User: How can an antibody grip a surface that mixes charged side chains, hydrophobic patches and exposed backbone? The target is a VRR-NUC domain-containing protein.

Target: MNKILGKIKRSYKPNEHDEQSKVVEFCRWNNIPIFAIPNGAWIPIKNHVMRSKYINKLKREGMSPGVPDLCIPVPNGEFHGLYIEMKVKGGFLREEQKKWIKELNRQGYKAIVCYSADEAMQIIEDYMKDM

Starting heavy and light variable domains: VH: DVQLQESGPSLVKPSQTLSLTCSVTGDSITNGYWSWIRKFPGNRLEYMGYVRPSGGTVYNPSLKSRISITRDTSKNQYYLDLNSVTTEDTATYYCANLARPYWGQGTLVTVSA VL: DIVLTQSPATLSVTPGNSVSLSCRASQSVQELLHWYQQKSHESPRLLIKAADKLESGIPSRFSGSGSGTDFTLSINSVETEDFGMYFCQQVFSTPVTFGGGTKLEIK

Predicted complex (target, then binder):
């Protein structure tokens, strides 16, 4: 299907990076505070021992697998803030992601899974109206 | 101990303005978000709107042209004004802070000629 | 608006028996559904937050389950103090909406 996209080169299915980038850009253009939690960052260390030490250092510093990708730290009438886990269609939540989403909702944050930038931006618009 | 108490008339005539007061004790209304919610006969609940810590307001779009929520921080009270009421506005009205949560006892307002 | 349909409208139960109350949403609300209890002449009381988190001070005989569009409030061994109205509330999208309620009454 990438061949039917007039302005997209070899085009692929939307990936999480592209969709997440659209959401962040939307928020910035609308002066909505947003930041990312890049818990799955690639680590360019080849040596196994050194890589493990670096990962353990990050974990001691608070890196936590499964934390949602995006946070809007703005309270509204019911919630302390908004977290969004970005997926593409067909994407699957890992157990650590499910655990974090559930805990955030239990703690009074709004934690939502979104499967496209359009879905996420609609959620954000609704959230900001309720503030 | 935080307490919310609604007060105001129990009977309002059609076309008039329904005005209610929520008196809050045990917490400051400048902290958090303070709401109005109503329950119709037949048990349907409707979220009406709230006032922010800044004093700004957010209203349910279905009521936007008729509703006003205001506050008096020196009295630690906030208010509901609903304009141009009809018999369909007959309901029990609650003040609330849903994030904590706190709810008032509710006050029944009947709109009839 | 997201419509929440509660069933049954009325549920008659003998104290000591267990019951389940249903709430169905017109579209997915993920886990963002709360349960309230309201007894006669009282304000609503939050029982369950985010589908299954039991609120502080609520007896453990209450539990919640479900996600997406289908949610259940369960009361294990109903006590006489449990009779009254039960409402679900979705907080997934604006405006926040409530179900029509289930009346739990003595058989």
């Amino acid at each position: 299907m990438n061949k039917i996209l007039g302005k997209i080169k070899r085009s692929y299915k939307p990936n999480e990076h592209d969709e997440q980038s659209k959401v962040v850009e939307f928020c910035r253009w609308n002066n909505i505070p947003i930041f990312a939690i890049p818990n799955g960052a690639w680590i360019p260390i080849k040596n196994h021992v050194m890589r493990s030490k670096y990962i353990n250092k990050l974990k001691r510093e608070g890196m936590s697998p499964g934390v949602p990708d995006l946070c809007i730290p703005v309270p509204n009438g019911e919630f302390h803030g908004l977290y969004i886990e970005m997926k593409v269609k067909g994407g699957f939540l890992r157990e650590e992601q499910k655990k974090w989403i559930k805990e955030l909702n239990r703690q009074g944050y709004k934690a939502i899974v979104c499967y496209s930038a359009d879905e996420a931006m609609q959620i954000i618009e609704d959230y900001m109206k309720d503030m | 101990d935080v307490q919310l108490q609604e007060s105001g008339p129990s009977l309002v005539k059609p076309s008039q303005t329904l005005s209610l007061t929520c008196s809050v004790t045990g917490d400051s209304i400048t902290n958090g978000y303070w709401s109005w919610i109503r329950k119709f006969p037949g048990n349907r609940l409707e979220y009406m709107g709230y006032v922010r810590p800044s004093g700004g307001t957010v209203y349910n779009p279905s009521l936007k042209s008729r509703i006003s929520i205001t506050r008096d921080t020196s009295k630690n009270q906030y208010y509901l004004d609903l304009n141009s009421v009809t018999t369909e506005d007959t309901a029990t009205y609650y003040c609330a802070n849903l994030a904590r949560p706190y709810w008032g006892q509710g006050t029944l307002v009947t709109v009839s000629a | 608006d997201i419509v929440l349909t509660q069933s049954p409208a009325t549920l008659s139960v003998t104290p000591g028996n267990s019951v389940s109350l249903s709430c169905r949403a017109s579209q997915s609300v993920q886990e963002l559904l709360h349960w309230y209890q309201q007894k006669s002449h009282e304000s609503p009381r939050l029982l369950i937050k985010a589908a299954d988190k039991l609120e502080s001070g609520i007896p453990s005989r209450f539990s919640g389950s479900g996600s997406g569009t289908d949610f259940t409030l369960s009361i294990n061994s109903v006590e006489t103090e449990d009779f009254g109205m039960y409402f679900c509330q979705q907080v997934f999208s604006t405006p926040v909406t409530f179900g029509g309620g289930t009346k739990l009454e003595i058989k």

Model: It needs complementary charges, close packing and hydrogen-bond partners. Every structure and outcome here is computed, not measured. Numbering is sequential along each chain, and "heavy" and "light" mark antibody residues.

User: The first trial is heavy Y50K with light Q30V/K49E. These positions respectively contact target G77 and D130, contact I112 and V113, and graze N105 and R106. Would it be expected to raise or lower binding?

Model: Lower it sharply, most likely. No reliable pose emerges, though losing the glutamine's hydrogen bond to target V113 may contribute.

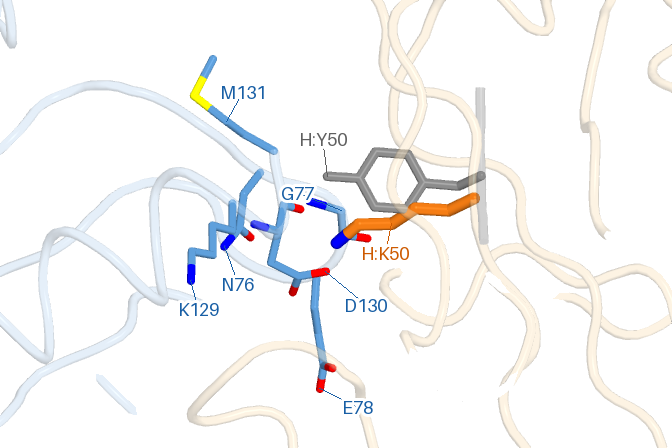
Heavy Y50K overlaid on the earlier pose near target G77 and D130, with old side chain gray, new orange and target blue. Each close-up shows one of several predicted models, with close polar atoms joined by dashes; some don't hold up in repeat predictions, and the text doesn't count them.

User: Assume heavy S54D with light K53A/T94S. Heavy S54 has no steady contact, light K53 hydrogen-bonds to target R106, and light T94 grazes D126 and D130. Is binding predicted to drop?

Model: No, it's predicted to rise, making this the running best. Light S94 hydrogen-bonds to target D130, while light A53 still packs against R106 and light K49 takes over the bond to its backbone. The added polar contact may help.

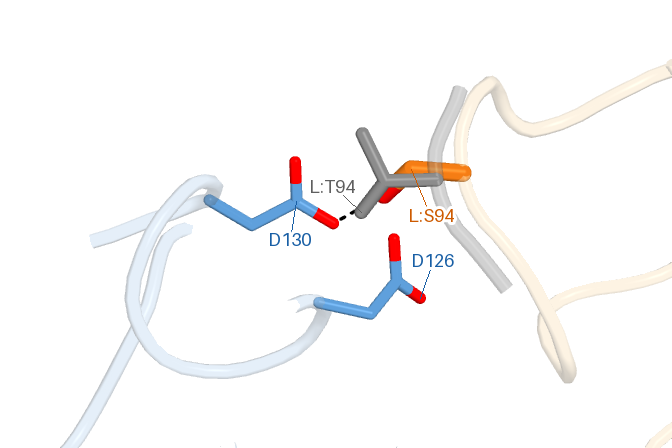
Light T94S beside target D126 and D130.

User: Is heavy R52P with light Q30I/S94Y predicted to be a weaker or stronger partner? The arginine currently lacks steady contact, while the light residues hydrogen-bond to target V113 and D130.

Model: Much weaker, it appears, with no dependable pose. Two hydrogen-bonding side chains are replaced, and proline may distort its loop.

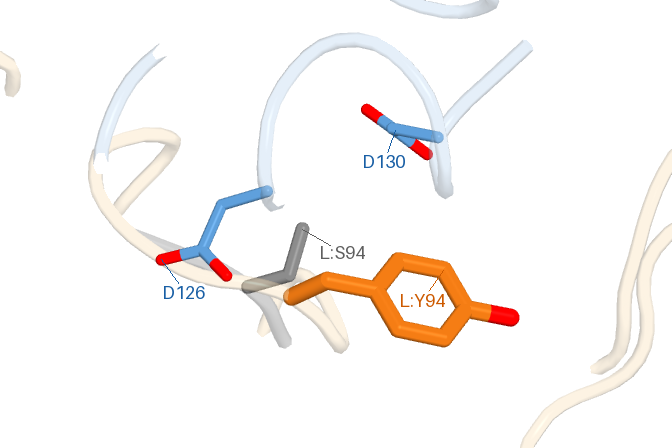
Light S94Y near target D126 and D130.

User: Is heavy R100L with light A51V/S93Q expected to keep, gain or lose binding? Only light S93 reaches the target, brushing K110 and D126.

Model: It's likely to gain, and becomes the running best. The new residues hardly touch the target, but heavy A99 now packs against target E78 and light Q30 against I112, suggesting an indirect effect.

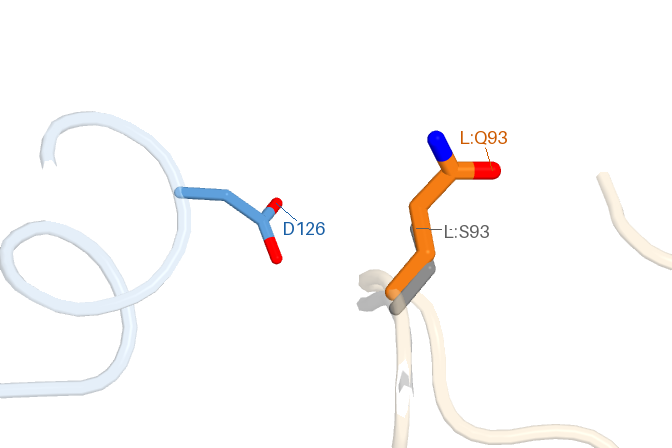
Light S93Q near target D126.

User: Would heavy Y50F/L98F with light L32D be expected to raise or lower binding? Heavy Y50 hydrogen-bonds to target D130, heavy L98 grazes E78, and light L32 rests on F79, K110 and I112.

Model: Lower it greatly, most likely, and no credible pose is found. Burying aspartate against a largely hydrophobic patch is probably costly, as may be removing the tyrosine hydroxyl.

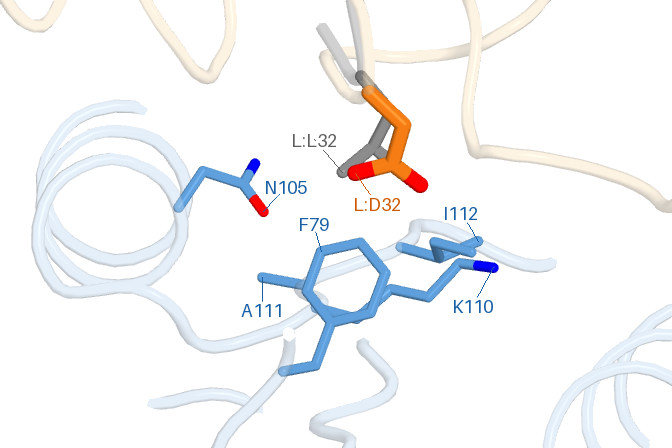
Light L32D overlaid on the earlier pose beside target F79, K110 and I112.

User: Assume heavy L98Y with light F92Q/Q93Y. Light F92 packs against target I112 and I123; the others skim E78 and D126. Is binding predicted to drop?

Model: Yes, it's predicted to drop steeply. Heavy Y98 packs against target G77 and E78, but light Q92 loses I123, and neighboring backbone bonds to K110 and D126 vanish. Glutamine probably covers the isoleucines poorly.

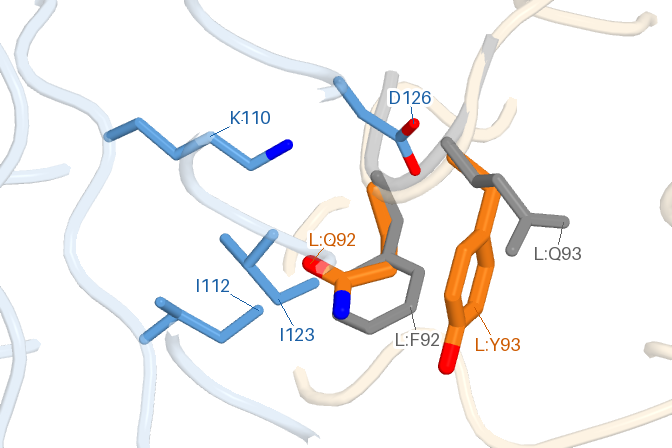
Light F92Q/Q93Y with target K110, I112, I123 and D126.

User: Is heavy Y33L/R52W with light F92G predicted to be weaker or stronger? Heavy Y33 contacts target P75 through G77 and M131, heavy R52 holds M131, and light F92 covers the isoleucines.

Model: Far weaker, it appears, without a trustworthy pose. Stripping away the phenyl ring is one plausible cause.

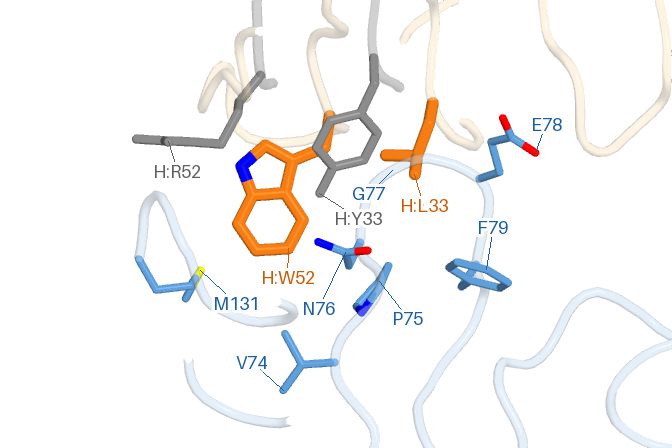
Heavy Y33L/R52W near target P75, N76, G77 and M131.

User: Is light E31A/H34D/S94Y expected to keep, gain or lose binding? The original residues form a salt bridge with target K102, a hydrogen bond with E78, and hydrogen bonds with D126 and D130, respectively.

Model: It's likely to lose a great deal. Light A31 and D34 make no steady contact, and Y94 merely packs against target D130. The missing polar links probably explain it.

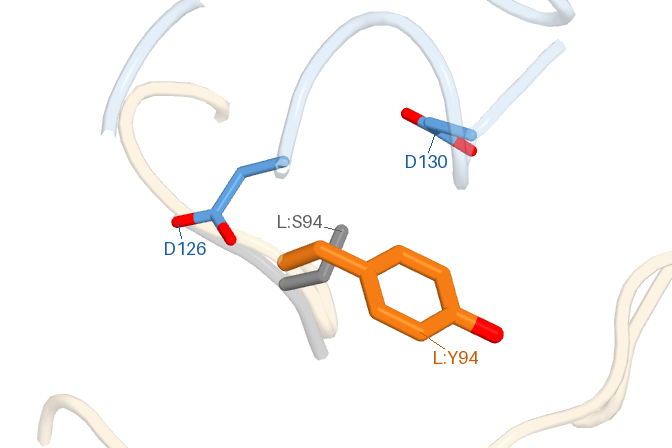
Light S94Y alongside target D126 and D130.

User: Would heavy Y33R with light E31Y/S94E be expected to raise or lower binding? These positions hold the target's P75 loop, K102, and D126 and D130.

Model: Lower it, most likely. Heavy R33 forms salt bridges with target E78 and D130, but light Y31 trades the K102 bridge for packing, and light E94 brings like charge near D130. Those costs seem to dominate.

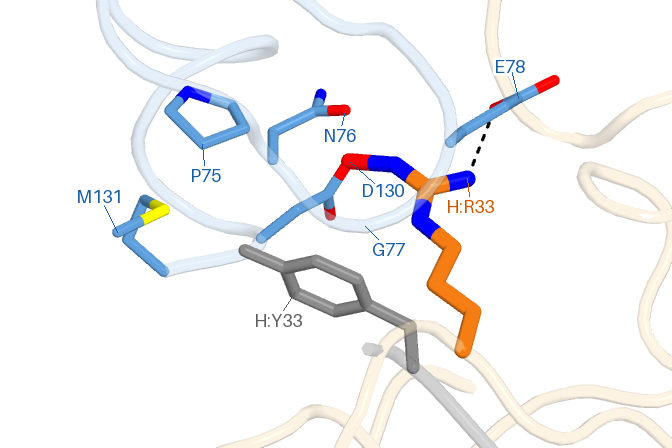
Heavy Y33R with target G77, E78 and D130.

User: Assume heavy Y33G/A99P with light V91S. Heavy Y33 lies along that same loop, heavy A99 touches target E78, and light V91 contacts E78, F79 and K110. Is binding predicted to drop?

Model: No, it's predicted to rise, giving a new running best. Heavy G33 bonds backbone to backbone with target G77, and heavy Y50 switches its hydrogen bond from D130 to N76. Heavy P99 only grazes the loop; light S91 keeps the backbone bond to K110. Removing the ring may let the backbones approach.

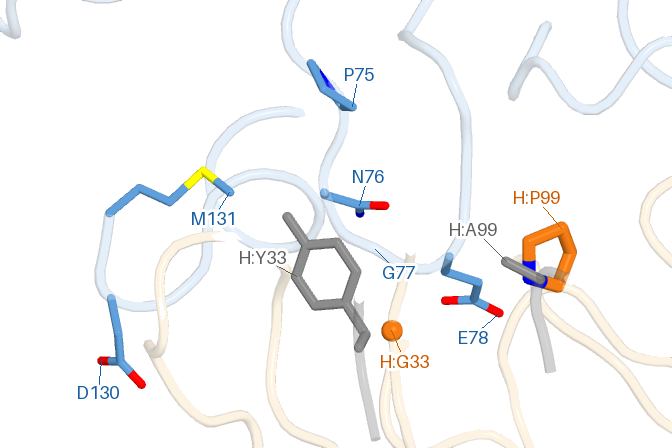
Heavy Y33G/A99P beside target N76, G77 and E78.

User: Is heavy T57A with light V29I/V96T predicted to be weaker or stronger? Heavy T57 brushes target D130, light V96 brushes E78, and light V29 has no steady contact.

Model: Apparently neither, so the running best stands. None of the replacements makes steady contact, which suggests these positions are peripheral.

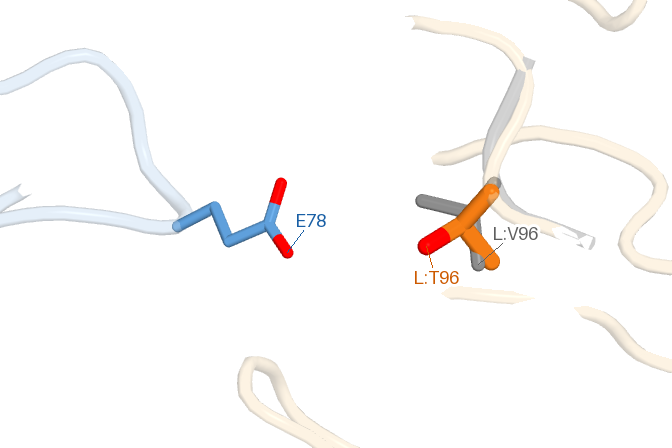
Light V96T near target E78.

User: Is heavy I29V/N31S/V58T expected to keep, gain or lose binding? Only V58 makes steady contact, against target K129.

Model: It's likely to lose. Heavy T58 barely reaches target K129, and light S94 loses a hydrogen bond to D126. Valine may suit the lysine's hydrocarbon stem better.

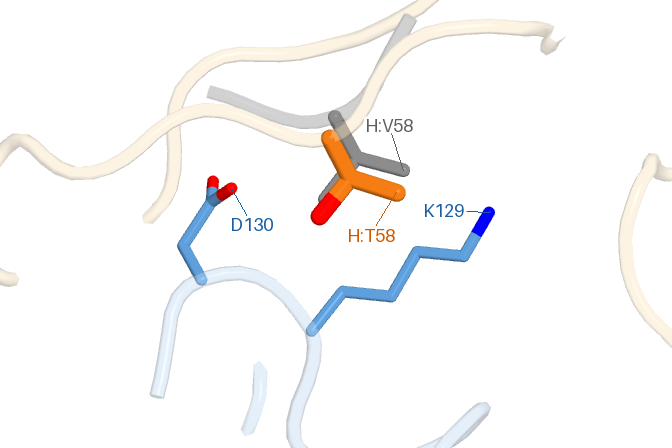
Heavy V58T near target K129 and D130.

User: Would heavy Y50I/T57P with light E31T be expected to raise or lower binding? Heavy Y50 holds target N76 and G77, heavy T57 grazes D130, and light E31 pairs with K102.

Model: Lower it, most likely. Heavy I50 keeps its packing but cannot bond to target N76. Light T31 hydrogen-bonds to N105, probably a poor exchange for a salt bridge.

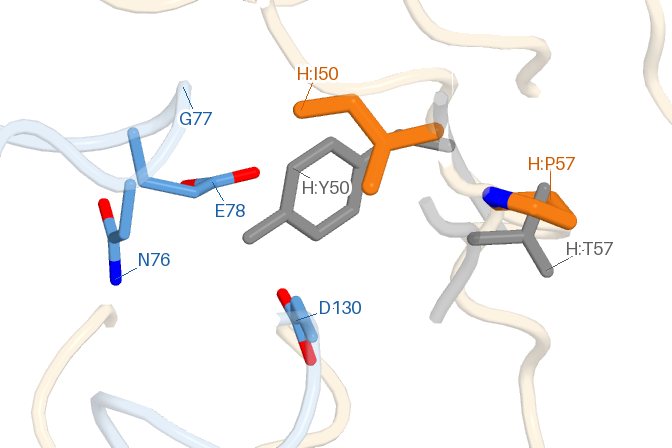
Heavy Y50I/T57P with target N76, G77 and D130.

User: Assume heavy G32Y/G33N/R52Q. The glycines respectively graze and hydrogen-bond to target G77, and the arginine contacts N76, K129 and M131. Is binding predicted to drop?

Model: Yes, it's predicted to fall severely, with no convincing pose. Added side chains may crowd the close backbone approach, and glutamine lacks arginine's reach.

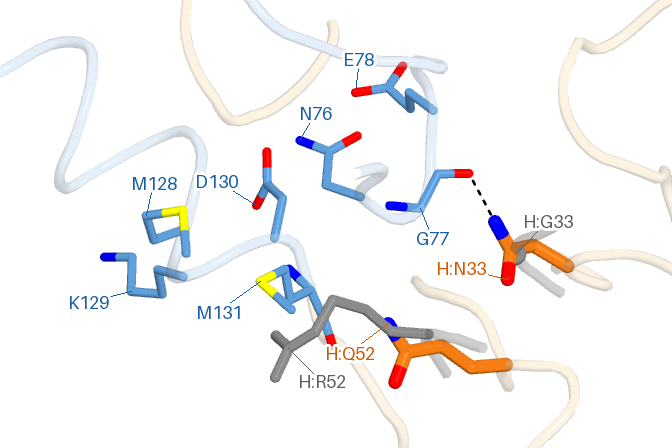
Heavy R52Q/G33N near target N76, G77, K129 and M131.

User: Is light L32I/D52Q/S91Y predicted to be weaker or stronger? Light L32 packs against target F79 and K110, light D52 pairs with K102, and light S91 bonds through its backbone to K110.

Model: Much weaker, it appears. Light I32 shifts toward target I112 and light Y91 adds packing on E78 and F79, but light Q52 forfeits the salt bridge. That loss may matter, though the contacts don't fully explain so large a drop.

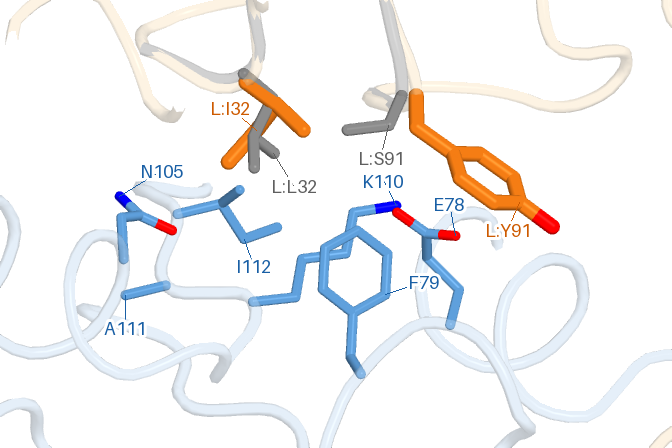
Light L32I/S91Y with target E78, F79, K110 and I112.

User: Is heavy G32D/Y50S/L98I expected to keep, gain or lose binding? These positions graze target G77, hold N76 and G77, and pack against E78, respectively.

Model: It's likely to lose. Heavy S50 has no steady contact, probably being too short, while heavy D32 and I98 only skim the loop.

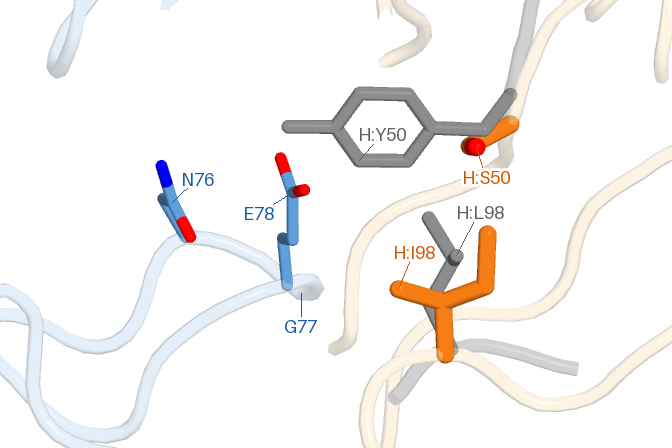
Heavy Y50S/L98I near target N76, G77 and E78.

User: Which design comes out best?

Model: The one carrying heavy Y33G/S54D/A99P/R100L and light A51V/K53A/V91S/S93Q/T94S, predicted to bind far better than the start.

Its sequence: VH: DVQLQESGPSLVKPSQTLSLTCSVTGDSITNGGWSWIRKFPGNRLEYMGYVRPDGGTVYNPSLKSRISITRDTSKNQYYLDLNSVTTEDTATYYCANLPLPYWGQGTLVTVSA VL: DIVLTQSPATLSVTPGNSVSLSCRASQSVQELLHWYQQKSHESPRLLIKAVDALESGIPSRFSGSGSGTDFTLSINSVETEDFGMYFCQQSFQSPVTFGGGTKLEIK

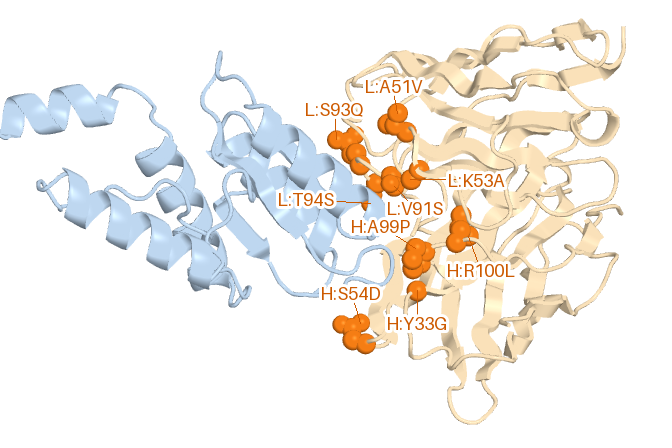
The final complex, target pale blue and binder pale orange, with substituted side chains as orange spheres.

User: What does this target want from a binder?

Model: Substitutions came in groups, so individual roles are inferred. Against the target's N76 to E78 loop, the predictions favor glycine at heavy 33 for a close backbone approach, tyrosine at heavy 50 for packing and hydrogen bonding, and leucine at heavy 98. Heavy R52 and V58 hold the target's tail around K129.

They favor hydrophobic light L32 and F92 over target F79, I112 and I123, with backbone bonds from light 91 and 92 to K110 and from the light Q30 side chain to V113. Target K102 prefers acids at light 31 and 52, while D126 and D130 suit a small hydroxyl at light 94.

They disfavor neutralizing those acids, putting polar groups on the hydrophobic patch, and placing bulk or negative charge at light 94.